# Mutational analysis of a nanobody designed against a YchJ family protein

The target was a YchJ family metal-binding protein.

Target sequence: MIDEQECDCGSGKSFTECCGPILAGKKVAESAEALMRSRYCAFKRKNESYLLASWANETRPESIEFTPDLEWVKLQINGRKMGRKKDSEGWVTFVAHYRMGQSGLTGYLHEKSYFRKEADGLWRYVDGEVKSS

Starting nanobody (numbered sequentially, not by an antibody scheme): EVQLQASGGGLVQAGGSLRLSCAASGSISSDDPVAWYRQSPGKERELVAKSDDDKTYYADSVKGRFTISNDAAKNTVDLQMNSLKPEDTAVYYCNAVVLLNSRGVRSLKLVWGQGTQVTVSS

Co-folded model of the target and the binder:
């Protein structure tokens, strides 16, 4: 049996069975959660083009400035509202854990993200509400 | 732009106490990762204490003498230093990981500030 690296998104699936094909453009994310997981992996990999392509046009930044010293280490999905294959919008609440390499400081980002399935049938990130703490 | 400033340093006799404060021009919440460091001339910067991921850490050289705490009323992270020794003489400074928001674009940044001198005399 060939060992495959587990997907960084924490789904329990291998990267090649989870976010890998989505990042490579071989599959589309079929739910808001799948898009959220793929975008987490893209942030970890500093994949700007995927992040911008999966961002809704009206909220998309011109570019993404990645923090060089930051490593994302764990994603936890805490809640979902809609966002299934047949829905047209959805919300995903998550906690993403990080480590700052130089200082060794660790922390987490808690966000409720809003996603929309657009007219082309693709899920896109719209915006989110970050909880302090 | 968030900037940090450590304060509360000074000259104190061995056995004495000082309380340092780390303040930000923006907000630092009790959950933001924060660390205290010190550096003596000619030596590498060393981690003294940190509060992150809902846990605290203290260097062995200060454990039991120093206490890190958050002061929500003042929006500071403090370092209480008791039973000070000449070996604690150093410039002390803090850093924090802060969340910056600008029109929906968010980033996490490690911010350092100017330090405060602590001198412990024999």
């Amino acid at each position: 049996m060939i060992d495959e690296q587990e997907c960084d998104c924490g789904s329990g699936k291998s990267f090649t069975e989870c976010c890998g094909p989505i990042l490579a453009g071989k599959k589309v994310a079929e739910s808001a959660e799948a898009l959220m997981r793929s975008r987490y992996c893209a942030f970890k990999r500093k994949n700007e083009s995927y992040l911008l392509a999966s961002w809704a046009n009206e909220t998309r930044p011109e570019s993404i400035e990645f923090t060089p010293d930051l490593e994302w280490v764990k994603l936890q999905i805490n809640g979902r509202k809609m966002g299934r294959k047949k829905d047209s919008e959805g919300w995903v609440t998550f906690v993403a854990h990080y480590r700052m390499g130089q200082s060794g400081l660790t922390g987490y980002l808690h966000e409720k993200s809003y996603f929309r399935k657009e007219a082309d049938g693709l899920w896109r990130y719209v915006d989110g509400e970050v909880k302090s703490s | 732009e968030v900037q940090l400033q450590a304060s509360g340093g000074g000259l104190v006799q061995a056995g004495g106490s000082l309380r340092l404060s780390c303040a930000a021009s923006g907000s630092i919440s009790s959950d933001d990762p924060v660390a205290w460091y010190r550096q003596s001339p000619g030596k590498e910067r060393e981690l003294v204490a940190k509060s992150d991921d809902d846990k605290t850490y203290y260097a062995d050289s200060v454990k039991g003498r120093f206490t890190i705490s958050n002061d929500a009323a003042k929006n500071t992270v403090d370092l209480q230093m008791n039973s000070l020794k000449p070996e604690d003489t150093a410039v002390y400074y803090c850093n924090a990981v802060v969340l910056l928001n600008s029109r929906g674009v968010r980033s996490l940044k490690l911010v350092w500030g100017q330090g405060t001198q602590v001198t412990v005399s024999s």

None of these binders was made or assayed; all structures and effects on binding are predictions.

## Step 1: p.Leu110Asp

Binder Leu110, in CDR3, rested against target Ser103 and was changed to aspartate. Predicted binding was weaker, and the starting design remained the template. Asp110 contacted target Met100 but lay near target Asp69, suggesting charge repulsion.

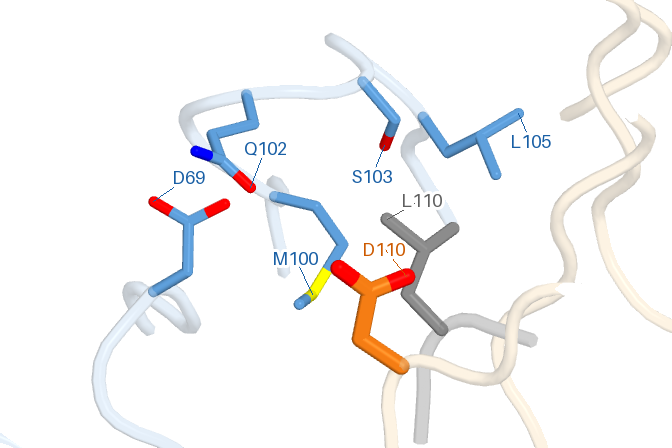
p.Leu110Asp (old side chain gray, new orange) with target Asp69, Met100 and Ser103 (blue). Each close-up shows one of several predicted models, with close polar atoms joined by dashes; the discussion ignores those that don't recur across predictions.

## Step 2: p.Leu108Tyr

Tyrosine replaced CDR3 Leu108, which lay against target Leu70, Trp72 and Tyr98 and hydrogen-bonded through its backbone to target Thr67. The mutation was expected to reduce affinity greatly and was discarded. No reliable complex emerged, possibly because this hydrophobic site could not accommodate the larger ring.

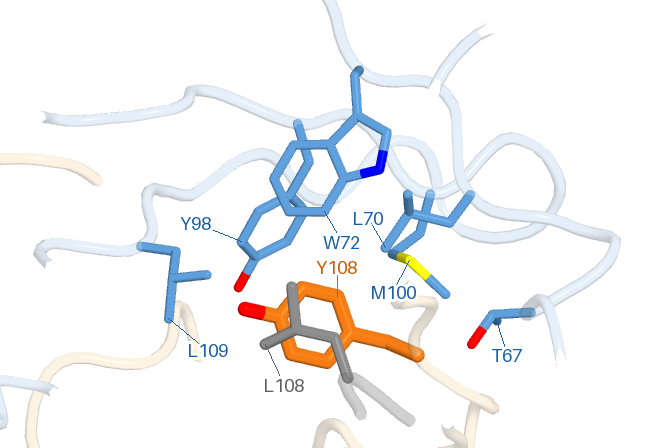
p.Leu108Tyr overlaid on the template pose, with target Leu70, Trp72 and Tyr98.

## Step 3: p.Leu99Tyr

CDR3 Leu99, which touched target Leu109 and Val130, became tyrosine. Predicted binding was far weaker, so leucine stayed. The variant could not be placed confidently; a bulky, polar-tipped ring may have fitted this aliphatic patch poorly.

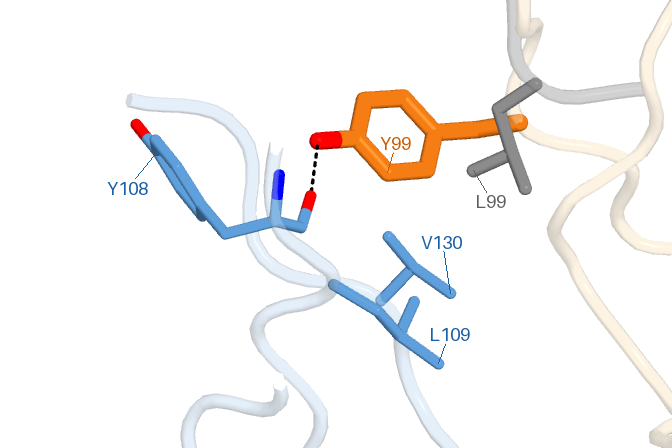
p.Leu99Tyr with target Tyr108, Leu109 and Val130.

## Step 4: p.Asp53Ser

Serine replaced CDR2 Asp53, which sat against target Thr106 and shared a backbone hydrogen bond with it. Predicted binding was stronger, and the variant became the template. Ser53 contacted target Tyr108. Elsewhere, binder Leu108 reached target Leu109, while contacts from binder Pro33 to target Tyr98 and binder Arg106 to target Tyr125 disappeared. A small, uncharged side chain probably sat more easily beside the target strand.

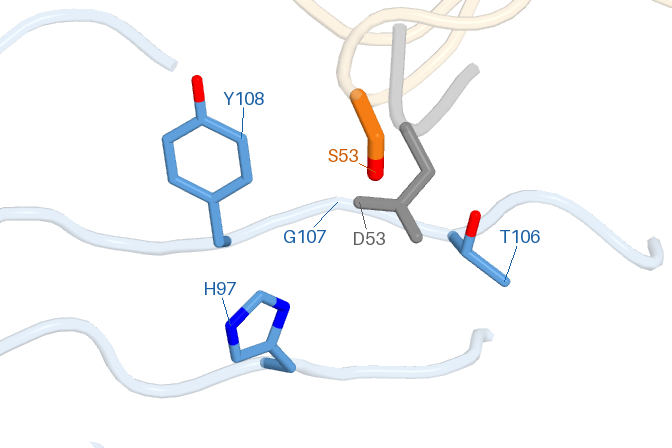
p.Asp53Ser with target Thr106, Gly107 and Tyr108.

## Step 5: p.Ser53Gly, p.Val97Tyr and p.Arg106Pro

Three binder residues changed together. Ser53 had touched target Tyr108, and CDR3 Val97 target Tyr98, Met100 and Leu105. CDR3 Arg106 had contacted target Val130 and hydrogen-bonded to the target's Gly128 backbone. With much weaker predicted binding, the set was dropped. No dependable binding mode was found. Crowding by tyrosine or backbone effects of glycine and proline were plausible but inseparable causes.

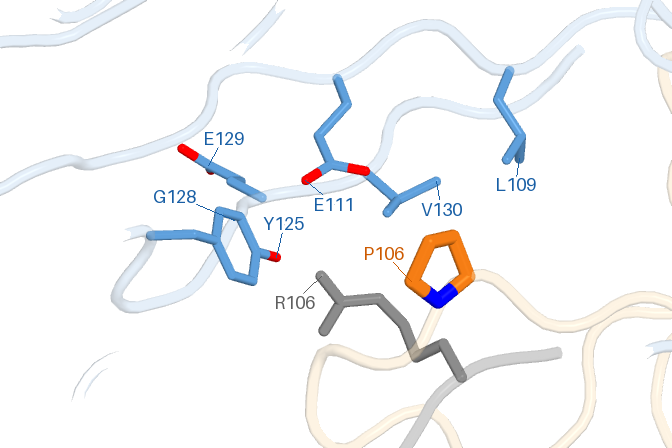
p.Arg106Pro overlaid on the template pose, with target Glu111, Gly128 and Val130.

## Step 6: p.Pro33Asn

In CDR1, Pro33 leaned on target Leu105 and was mutated to asparagine. A large reduction in affinity was expected, and proline was retained. The modelled complex was uncertain, but a flexible, polar residue may have sacrificed both loop rigidity and a nonpolar contact.

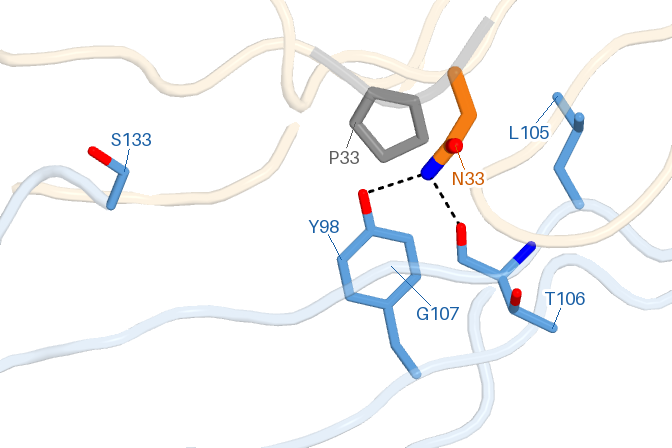
p.Pro33Asn with target Tyr98, Leu105 and Thr106.

## Step 7: p.Leu99Arg

Arginine replaced binder Leu99 beside target Leu109 and Val130. Predicted binding was weaker, leaving the template unchanged. Arg99 only grazed those residues and target Tyr108. Binder Lys50 lost its hydrogen bond to target Gly104, and binder Val97 its contact with target Leu105. The long, charged side chain probably matched the patch less well than leucine.

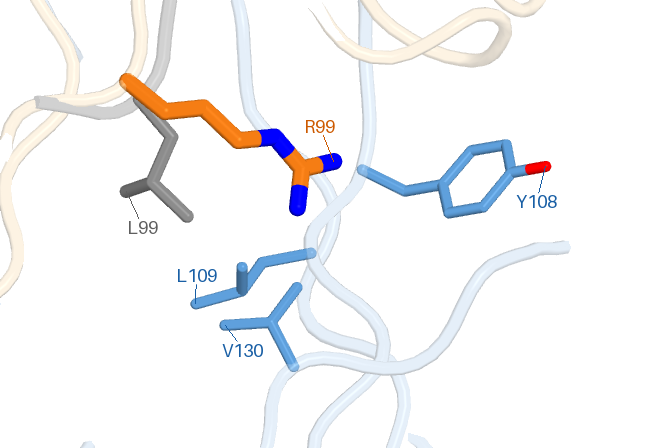
p.Leu99Arg with target Tyr108, Leu109 and Val130.

## Step 8: p.Asn101Glu

CDR3 Asn101, which had no consistent target contact, became glutamate. This was expected to enhance affinity and was carried forward. Glu101 also lacked a stable partner, so direct contacts did not explain the gain. Any benefit may have been indirect: binder Leu47 and Lys50 gained contacts with target Ser103, and the hydrogen bond from binder Tyr37 shifted from that serine's backbone to its side chain.

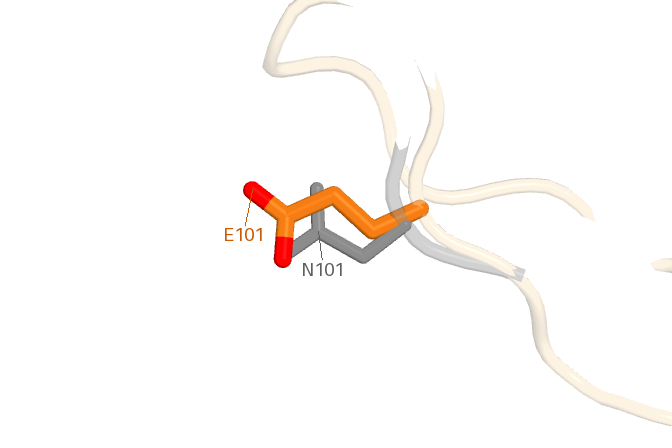
p.Asn101Glu, with no target residue near enough to draw.

## Step 9: p.Asp31Thr, p.Ser53His and p.Leu110Ala

In the template, CDR1 Asp31 brushed target Ser133, and binder Leu110 contacted target Met100. Binder Ser53 now hydrogen-bonded to target Thr106 and Gly107 besides touching Tyr108. Mutating all three made predicted binding far weaker, and none was kept.

Thr31 still brushed target Ser133, His53 retained only the contact with target Tyr108, and Ala110 scarcely reached target Met100. Binder Tyr37 and Leu47 released target Ser103, although binder Arg106 gained a salt bridge to target Glu111. Lost hydrogen bonds and looser packing may both have contributed.

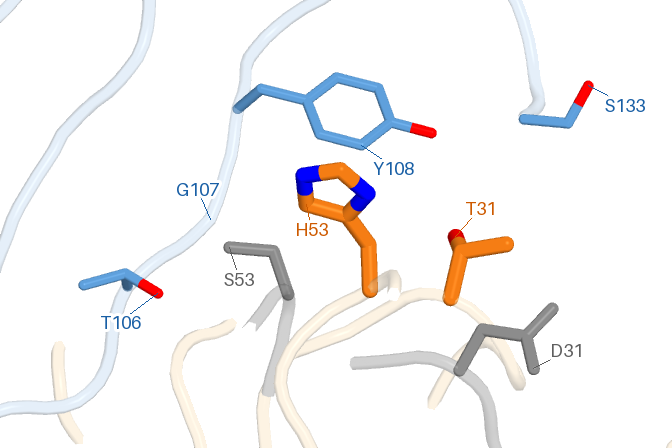
p.Ser53His and p.Asp31Thr with target Thr106, Gly107, Tyr108 and Ser133.

## Step 10: p.Ser51Leu, p.Val97Phe and p.Arg106Tyr

Before mutation, CDR2 Ser51 skimmed target Leu105, binder Val97 lay against target Tyr98, Met100 and Leu105, and binder Arg106 engaged target Gly128 and Val130. The combination was expected to reduce affinity sharply and was rejected. It gave no trustworthy pose. Added bulk may have crowded the interface, though no single mutation could be blamed.

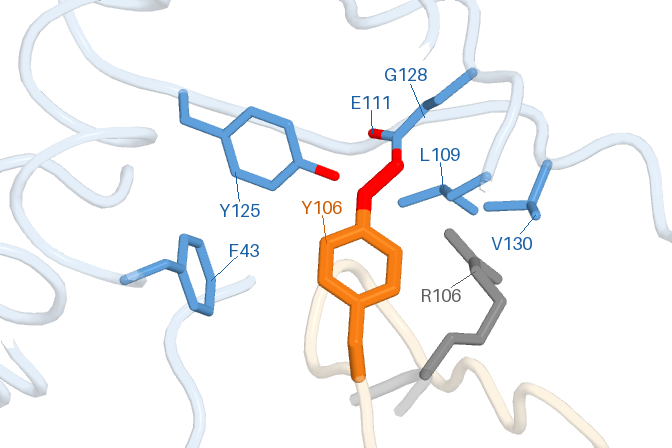
p.Arg106Tyr with target Tyr125, Gly128 and Val130.

## Step 11: p.Lys55Gly, p.Arg103Gly and p.Ser107Val

CDR2 Lys55 had no regular partner, while CDR3 Arg103 and Ser107 lightly touched target Pro61 and Thr67, respectively. Predicted binding was stronger with the three mutations, and all entered the template. Their contacts hardly changed, apart from Val107 also brushing target Glu65, and the target Ser103 contacts gained in step 8 disappeared. The contacts left the gain unexplained; reduced positive charge or altered loop shape may have helped.

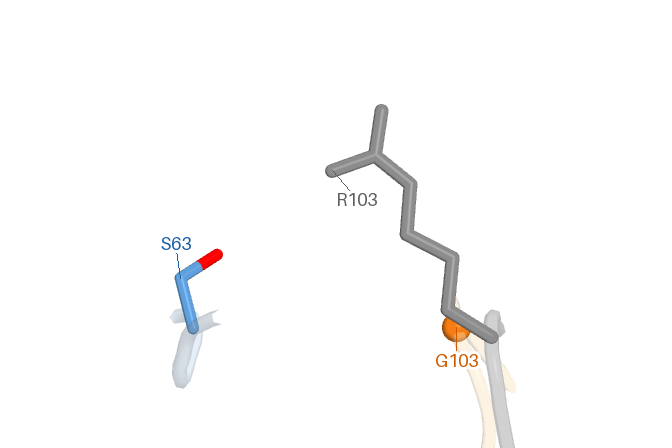
p.Arg103Gly with target Ser63.

## Step 12: p.Arg106Asn

Asparagine replaced binder Arg106, which now formed a salt bridge with target Asp127 alongside its Gly128 and Val130 contacts. Predicted binding was essentially unchanged, and the template kept arginine. Asn106 retained only target Val130, while binder Tyr37 and Lys50 regained hydrogen bonds to target Ser103. The salt bridge thus appeared dispensable, or its loss was offset.

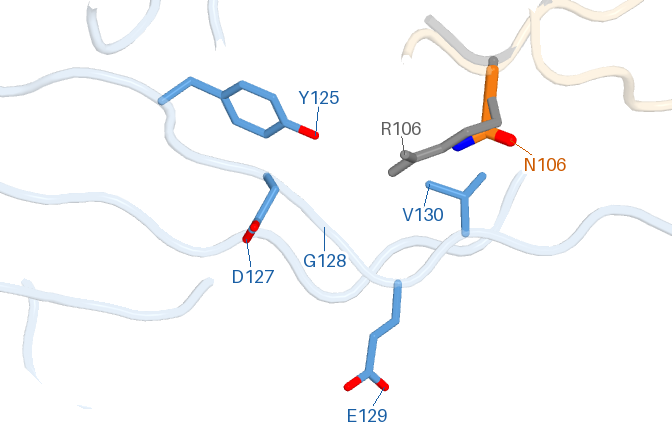
p.Arg106Asn with target Asp127, Gly128 and Val130.

## Step 13: p.Asp32Asn

CDR1 Asp32, in marginal contact with target Ser132 and Ser133, became asparagine. Expected affinity stayed about the same, and the mutation was not adopted. Asn32 made no persistent contact, suggesting that this peripheral charge mattered little.

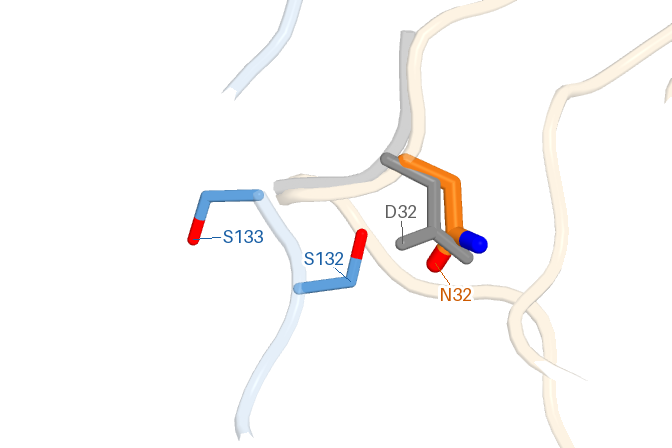
p.Asp32Asn with target Ser132 and Ser133.

## Step 14: p.Asp52Leu

Leucine replaced CDR2 Asp52, which contacted target Leu105 and hydrogen-bonded to the backbone and side chain of target Thr106. Predicted binding was weaker, so aspartate remained. Leu52 made only glancing contact with these residues, and binder Ser53 also lost its hydrogen bonds to target Thr106. Aspartate probably supported a polar network that leucine could not.

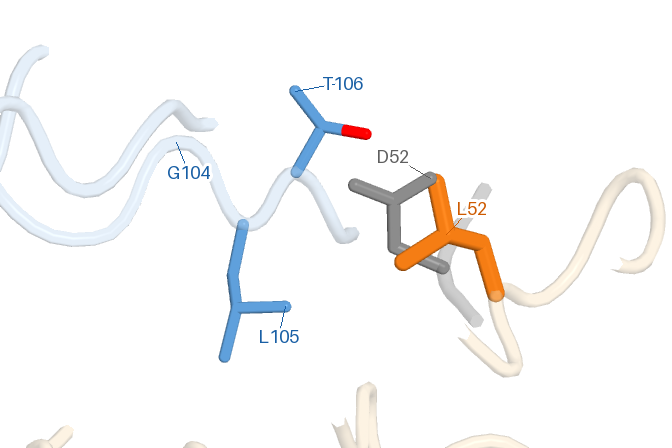
p.Asp52Leu with target Gly104, Leu105 and Thr106.

## Step 15: p.Leu108Glu

Binder Leu108, seated against target Trp72, Tyr98 and Leu109 with its backbone bonded to target Thr67, became glutamate. The change was expected to reduce affinity severely and was set aside. No convincing complex was obtained, consistent with the cost of burying a charge among hydrophobic residues.

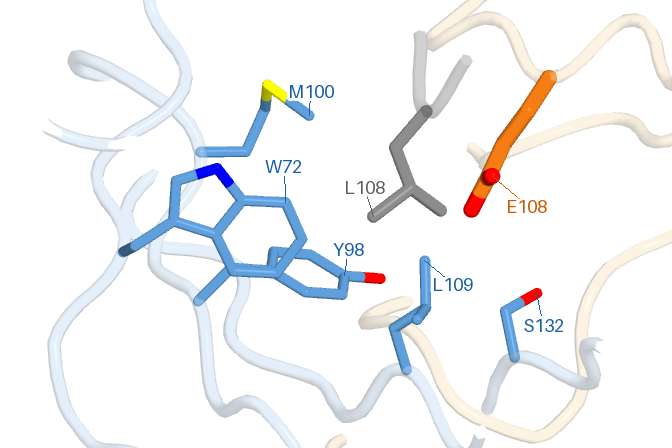
p.Leu108Glu overlaid on the template pose, with target Trp72, Tyr98 and Leu109.

## Step 16: p.Leu110Phe

Phenylalanine replaced binder Leu110, which contacted target Met100 and Ser103. Predicted binding was weaker, and the template stood. Phe110 kept both contacts and added target Leu105, so lost contacts did not explain the result. The rigid ring may have fitted less comfortably.

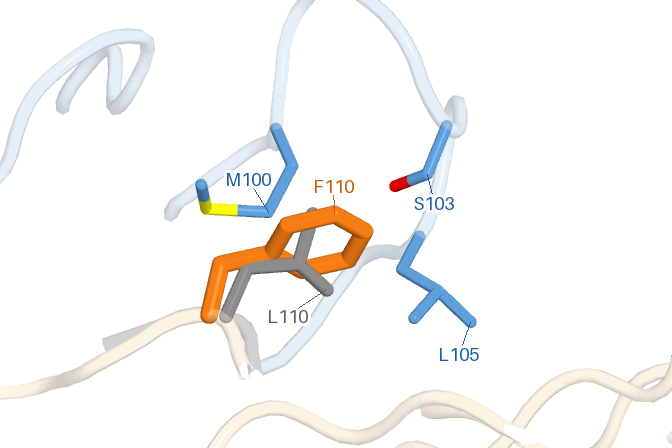
p.Leu110Phe with target Met100, Ser103 and Leu105.

## Step 17: p.Leu99Phe

Binder Leu99, now against target Val130 and Ser132, became phenylalanine. This was expected to reduce affinity and was not retained. Phe99 preserved those contacts and also reached target Leu109. Together with the tyrosine and arginine results, this suggested that leucine's size and shape mattered beyond its hydrophobicity.

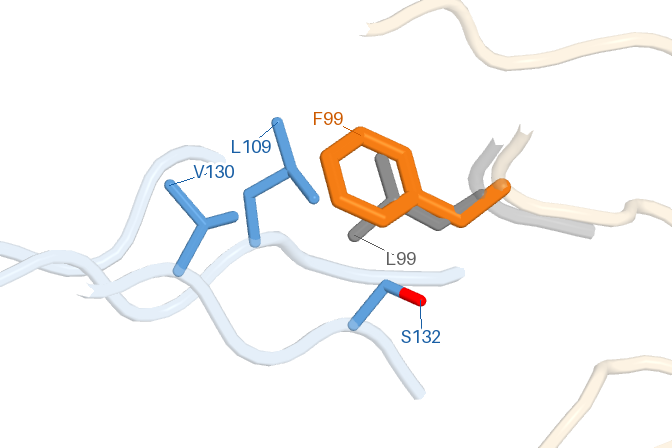
p.Leu99Phe with target Leu109, Val130 and Ser132.

## Final design and target preferences

The best design was the template from step 11, carrying p.Asp53Ser, p.Lys55Gly, p.Asn101Glu, p.Arg103Gly and p.Ser107Val. Its interface was confidently modelled, and its predicted binding was far stronger than that of the starting nanobody.

Final sequence: EVQLQASGGGLVQAGGSLRLSCAASGSISSDDPVAWYRQSPGKERELVAKSDSDGTYYADSVKGRFTISNDAAKNTVDLQMNSLKPEDTAVYYCNAVVLLESGGVRVLKLVWGQGTQVTVSS

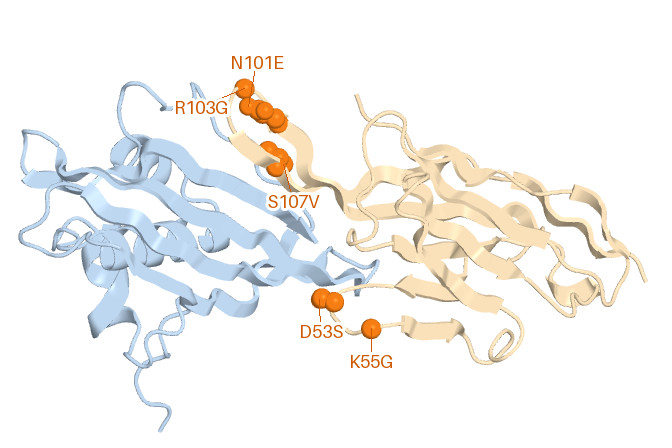
The final complex, with the target pale blue, the binder pale orange and mutated side chains as orange spheres.

In CDR3, the predictions favored aliphatic side chains on the target's hydrophobic surface: Leu108 against target Trp72, Tyr98 and Leu109, Leu99 against target Val130, and Leu110 against target Met100. Aromatic and charged replacements were disfavored at all three, even where they added contacts. Binder Val97 covered target Tyr98, Met100 and Leu105, but the evidence against enlarging it came only from combined mutations.

Along target Leu105 to Gly107, the predictions favored binder Pro33 for packing, Asp52 for hydrogen bonding and a small, neutral Ser53. A polar asparagine at binder position 33 and a nonpolar leucine at 52 were disfavored, whereas binder Asp32 and Arg106 tolerated asparagine. The remaining predicted gains came from peripheral changes that preserved this core and made the binder's net charge more negative, although charge was not isolated as the cause.